A partner for this site on a BON domain-containing protein from Bacteroidota has two kinds of chemistry to satisfy. The edge of a strand offers backbone groups for hydrogen bonding, while the helix beside it mixes greasy side chains with polar and charged ones.

Target sequence: MKGKIKIKVLEHLDKKWMNCFEGMEISYEGNNTILSGDIKDEAHLHGILNQIRDLNLKIISLNPSEK

Starting design, an 88-residue minibinder: SSNIIKLIVELLVYYLKNNAQVSIKIPSENELIVIITTKKKNKKESKRVKRLIREAEYKVIRKRRARIVEAVKKVKGDYLIFILTIRL

The binder's first helix lies against the target's helix, from Glu42 to Arg53, and its first strand pairs with the target's Ile60 and Leu62. All structures and effects on binding described here come from computation, not experiment. Each mutant is made from and compared with the baseline, the best design so far.

## Position 26

Replacing the binder's Ile26 with Val is predicted to weaken binding greatly. Ile26 rests against target Ile59 and shares a backbone hydrogen bond with Ile60. Valine is only one carbon smaller, yet the mutant has no reliable modelled placement, and the contacts do not explain so large an effect.

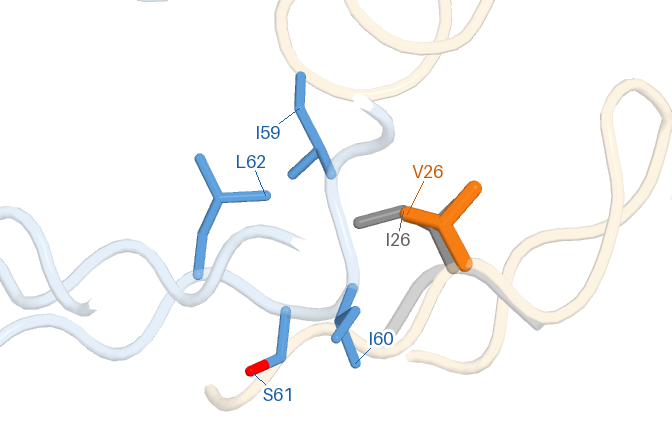
Ile26 to Val, laid onto the earlier design's pose near target Ile59 to Leu62, with the old side chain gray, the new one orange and target residues blue. Dashes in these pictures mark polar contacts in a single prediction; the description keeps to bonds found in a majority of the models.

## Position 16

Leu16 to Val is predicted to strengthen binding, and this mutant becomes the baseline. Both side chains reach from the binder's helix to target Met1 and Pro64. The shorter one may fit these nonpolar partners more comfortably, though the contacts show no difference.

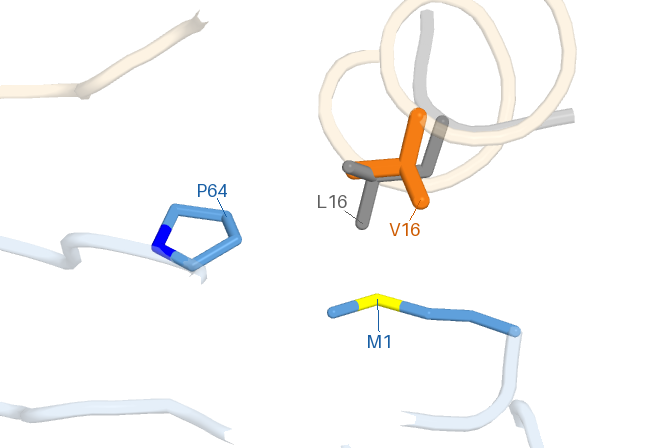
Leu16 to Val, with target Met1 and Pro64.

## Position 5

With Ile5 changed to Ala, predicted binding weakens. Isoleucine lies against His46, Leu49, Asn50 and Arg53 on the target's helix, whereas alanine only grazes His46 and Leu49. A methyl group is probably too small to cover this patch, and new contacts along the binder's strand do not compensate.

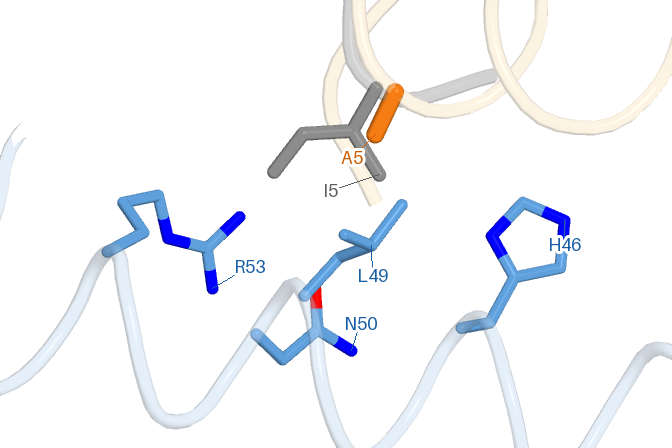
Ile5 to Ala, with target His46, Leu49, Asn50 and Arg53.

## Positions 5 and 9

Together, Ile5 to Val and Val9 to Asn are predicted to weaken binding sharply, leaving no dependable pose. In the baseline, Val9 sits against target Glu42, Leu45 and His46, a helical turn from Ile5. Burying a polar amide there could be costly, as could shortening residue 5, but the effects cannot be separated.

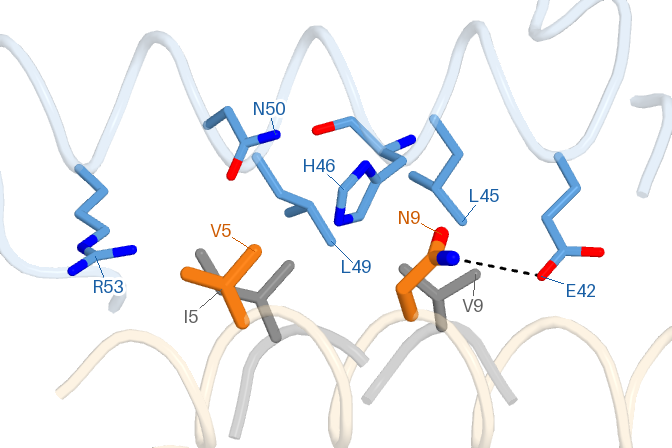
Ile5 to Val and Val9 to Asn, with the target's helix from Glu42 to Arg53.

## Position 14

Tyr14 to Glu brings a large predicted weakening of binding, and the binder's placement becomes uncertain. Tyr14 makes no steady contact with the target, so the cause may be indirect: the ring might support the binder's fold, or the new negative charge might be repelled by target Glu42.

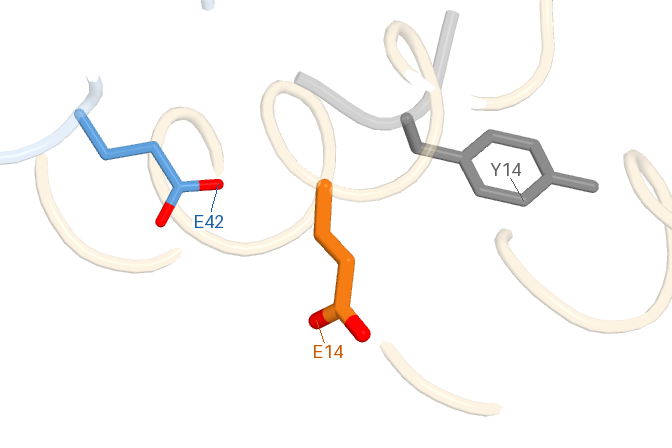
Tyr14 to Glu, with target Glu42.

## Positions 6 and 23

The mutant combining Lys6 to Ala with Ser23 to Pro is predicted to bind far more weakly. Lys6 lies against target His46 and Ser23 against Asn63, but the mutant finds no convincing pose. Proline lacks a backbone NH and could distort the pairing strand, although neither replacement is tested alone.

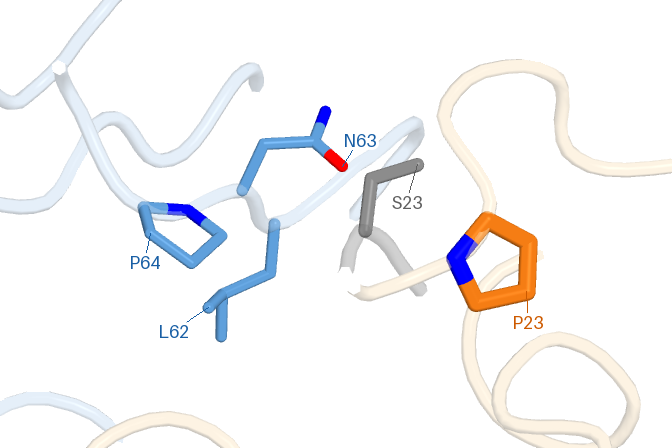
Ser23 to Pro, with target Leu62, Asn63 and Pro64.

## Position 22

Val22 to Ala leaves predicted binding essentially unchanged, so the baseline keeps valine. Either residue only brushes target Pro64, suggesting that this side chain contributes little. Elsewhere, binder Gln21 gains contact with target Glu66, and Ile5 loses contact with target His46.

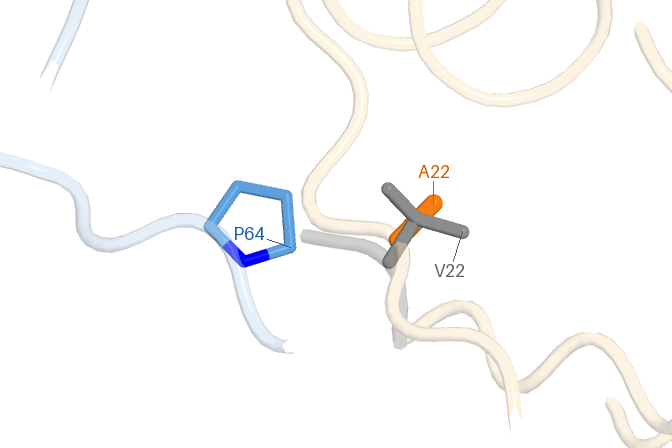
Val22 to Ala, with target Pro64.

## Position 9

Changing Val9 to Ala is predicted to weaken binding severely, with no trustworthy pose remaining. Valine's branches meet target Leu45 and the neighbouring Glu42 and His46. Alanine is also nonpolar and suits a helix well, so the likely problem is lost bulk in the middle of the contact surface.

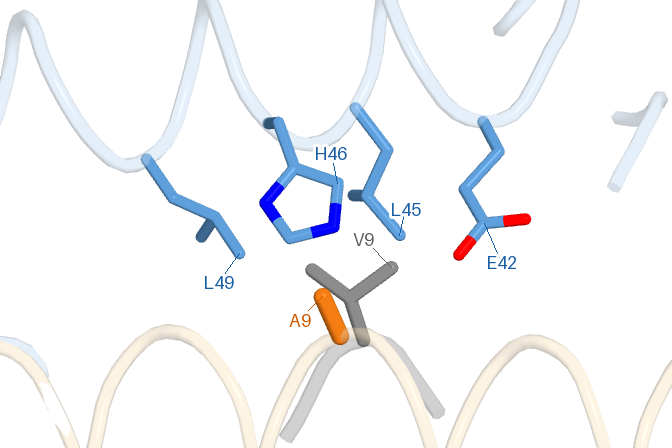
Val9 to Ala, with target Glu42, Leu45, His46 and Leu49.

## Positions 8 and 26

Ile8 to Leu, paired with Ile26 to Ser, is predicted to weaken binding greatly. Leu8 still meets target Leu62, and Ser26 keeps the backbone hydrogen bond to Ile60 but loses the packing on Ile59. Binder Ile5 and Leu12 also lose contact with target His46 and Leu62, respectively, despite gains elsewhere. A small polar residue may suit Ile59 poorly, but either replacement could be responsible.

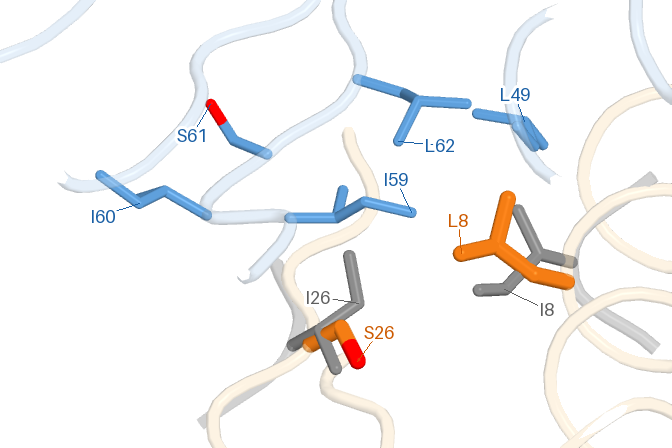
Ile8 to Leu and Ile26 to Ser, with target Leu49 and Ile59 to Leu62.

## Position 22

Val22 to Ile is predicted to weaken binding. The longer side chain turns a glancing touch on target Pro64 into real packing, and neighbouring binder residues gain contacts with target Leu62, Asn63 and Glu66. These additions do not explain the loss, and they show that more contact need not mean a better design.

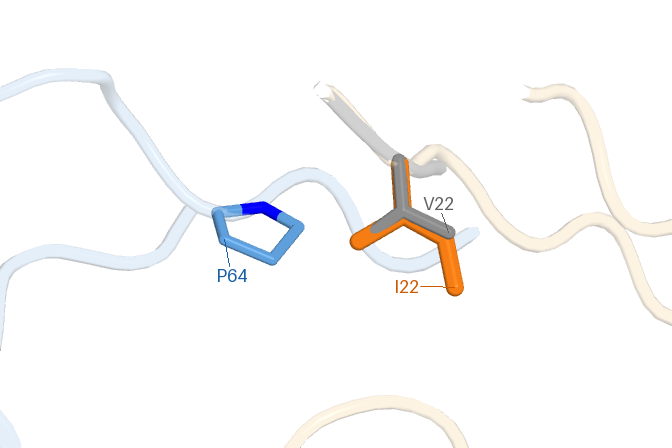
Val22 to Ile, with target Pro64.

## Position 5

Swapping Ile5 for Leu makes no appreciable difference to predicted binding, and isoleucine stays. Leucine gives up target His46 but still covers Leu49, Asn50 and Arg53. Taken with the alanine mutant, this suggests that nonpolar bulk matters more here than the exact branching.

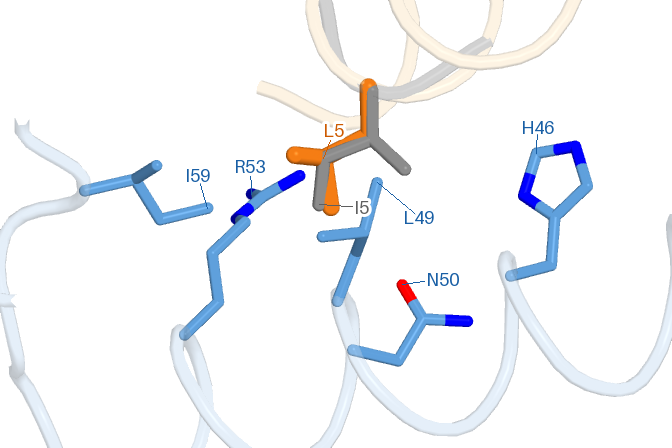
Ile5 to Leu, with target His46, Leu49, Asn50, Arg53 and Ile59.

## Position 24

Predicted binding weakens when Ile24 becomes Phe. The backbone hydrogen bond to target Leu62 survives, and the ring adds packing on that residue. However, binder Ile8 loses target Leu62 and Val16 loses Pro64, while Leu12 picks up Met1 and Leu45. The ring may be pushing the binder's helix into a poorer position.

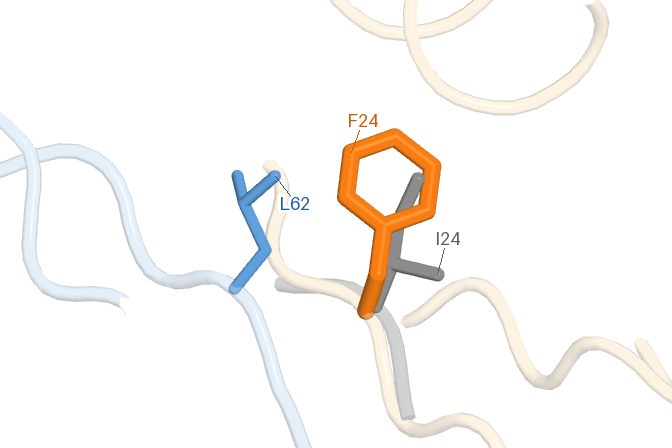
Ile24 to Phe, with target Leu62.

## Position 24

Ile24 to Tyr is predicted to weaken binding drastically. Isoleucine's backbone pairs with target Leu62, whereas the mutant cannot be placed with confidence. Tyrosine has phenylalanine's bulk plus a hydroxyl, which may lack a partner in these greasy surroundings.

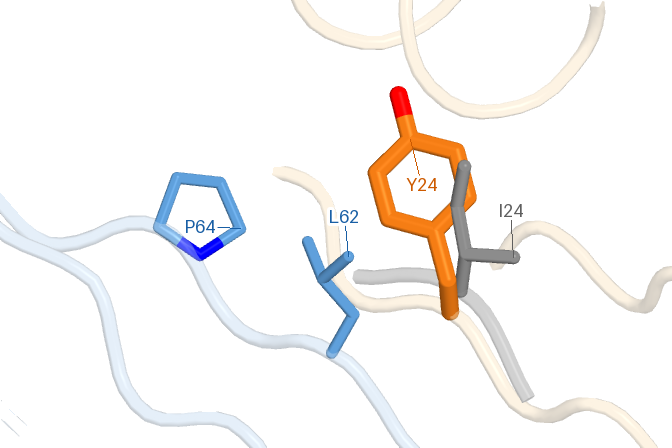
Ile24 to Tyr, with target Leu62 and Pro64.

## Positions 9 and 22

Val9 to Lys and Val22 to Phe jointly produce a steep predicted weakening of binding, with no settled pose. A long, charged side chain replaces the compact valine at target Leu45, and a ring replaces the one skimming Pro64. Earlier mutants make both suspect, so neither can be singled out.

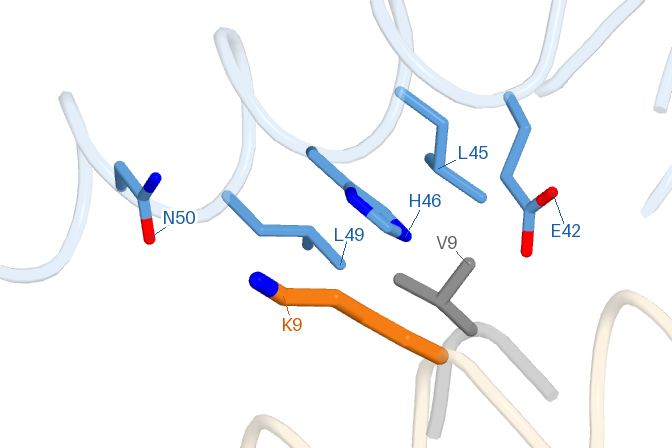
Val9 to Lys, with target Glu42, Leu45, His46, Leu49 and Asn50.

## Position 1

Ser1 to Ala is predicted to weaken binding. Both residues make only marginal contact with target Arg53. Serine hydrogen-bonds to that arginine in the starting design, so its hydroxyl may have some value, but the baseline's contacts offer no clear explanation.

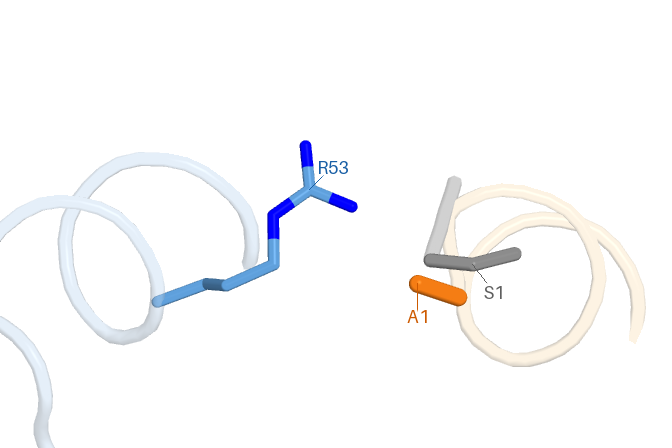
Ser1 to Ala, with target Arg53.

## Position 24

Putting Arg in place of Ile24 is predicted to weaken binding by a wide margin, and no credible pose emerges. Arginine would bring length and charge to the spot where the binder pairs with target Leu62. Like the aromatic replacements, it probably demands more room than is available.

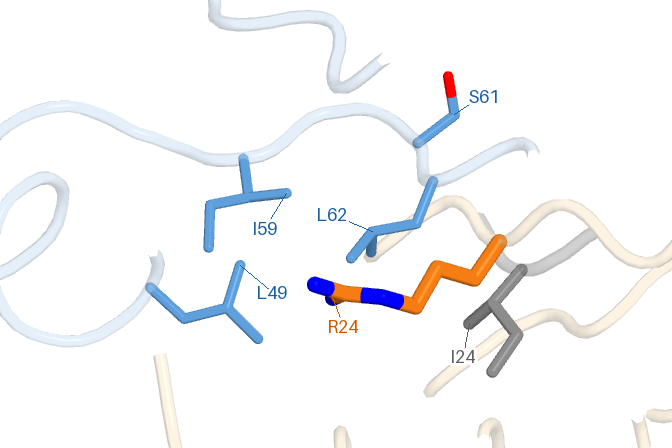
Ile24 to Arg, laid onto the earlier design's pose near target Leu49, Ile59, Ser61 and Leu62.

## Positions 6 and 25

Lys6 to Val together with Lys25 to Arg is predicted to strengthen binding greatly, and both join Val16 in the baseline. Val6 touches target His46 more lightly than lysine does, while Arg25, like Lys25, only skims Ile60 and Ser61. The contacts do not account for the gain. Removing a positive charge near His46 might help, but neither replacement can be credited alone.

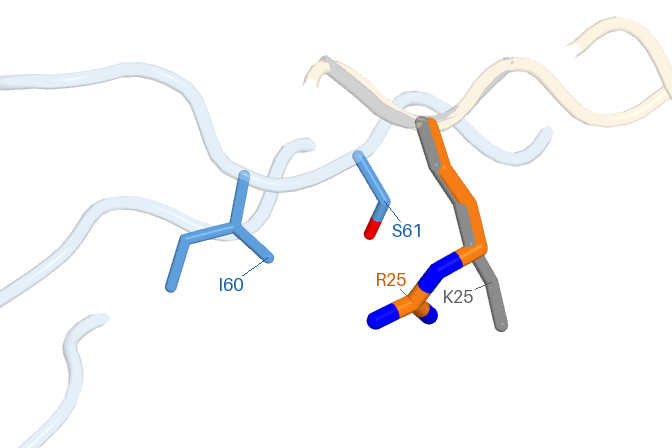
Lys25 to Arg, with target Ile60 and Ser61.

## Position 26

On this baseline, Ile26 to Val is predicted to strengthen binding, and it is kept. Valine retains the packing on target Ile59 and the backbone hydrogen bond to Ile60, and now also packs on Ile60, while binder Ile24 settles against target Leu62. The same replacement fares very poorly in the starting design, so its effect appears to depend on the changes at positions 6, 16 and 25.

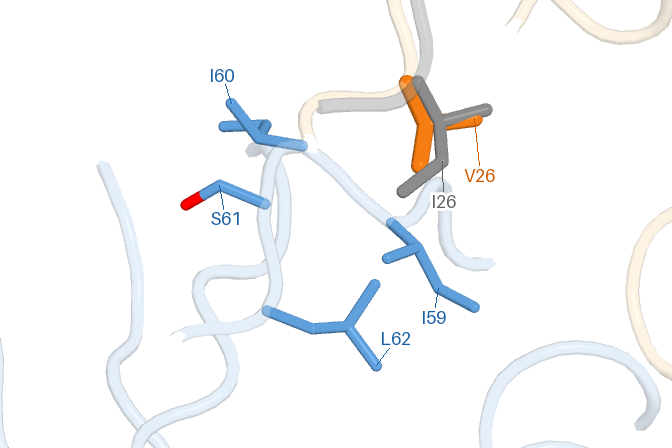
Ile26 to Val, with target Ile59 to Leu62.

## What the target wants

The best design carries Lys6 to Val, Leu16 to Val, Lys25 to Arg and Ile26 to Val. It has a confidently modelled interface and is predicted to bind far more strongly than the starting design.

Final sequence: SSNIIVLIVELLVYYVKNNAQVSIRVPSENELIVIITTKKKNKKESKRVKRLIREAEYKVIRKRRARIVEAVKKVKGDYLIFILTIRL

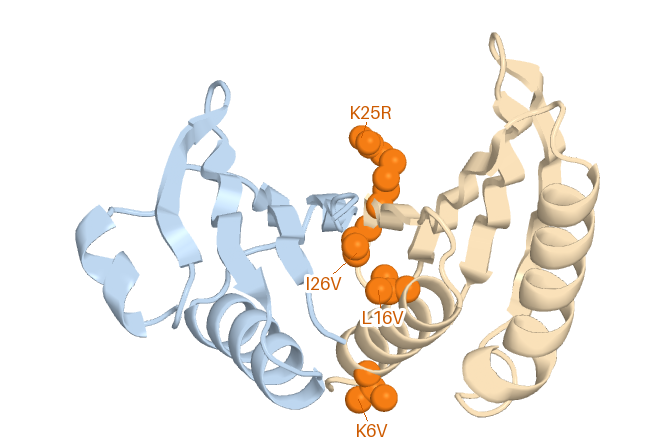
The final complex, with the target pale blue, the binder pale orange and the side chains that differ from the start as orange spheres.

The predictions favor a binder helix with a medium-sized aliphatic face. Position 5 takes Ile or Leu against target Leu49, Asn50 and Arg53, and position 9 keeps Val against Glu42, Leu45 and His46. Alanine appears too small at either. Binder Ile8 and Leu12 cover target Leu62, Val13 meets Glu42, and Val is preferred to Leu at 16, beside target Met1 and Pro64.

On the binder's strand, the predictions favor backbone pairing with target Leu62 and Ile60 through Ile24 and Val26, with Ser23 hydrogen-bonding to target Asn63. Val26 is favored only in the design that also carries Val16 and the Val6 and Arg25 pair. Position 22 does best small, as Val or Ala, and Ser1 and Tyr14 are worth keeping despite having little or no contact.

The predictions argue against aromatic residues or arginine at binder position 24. Less certainly, because they appear only in double mutants, they also disfavor polar or charged residues at 9, proline at 23 and serine at 26.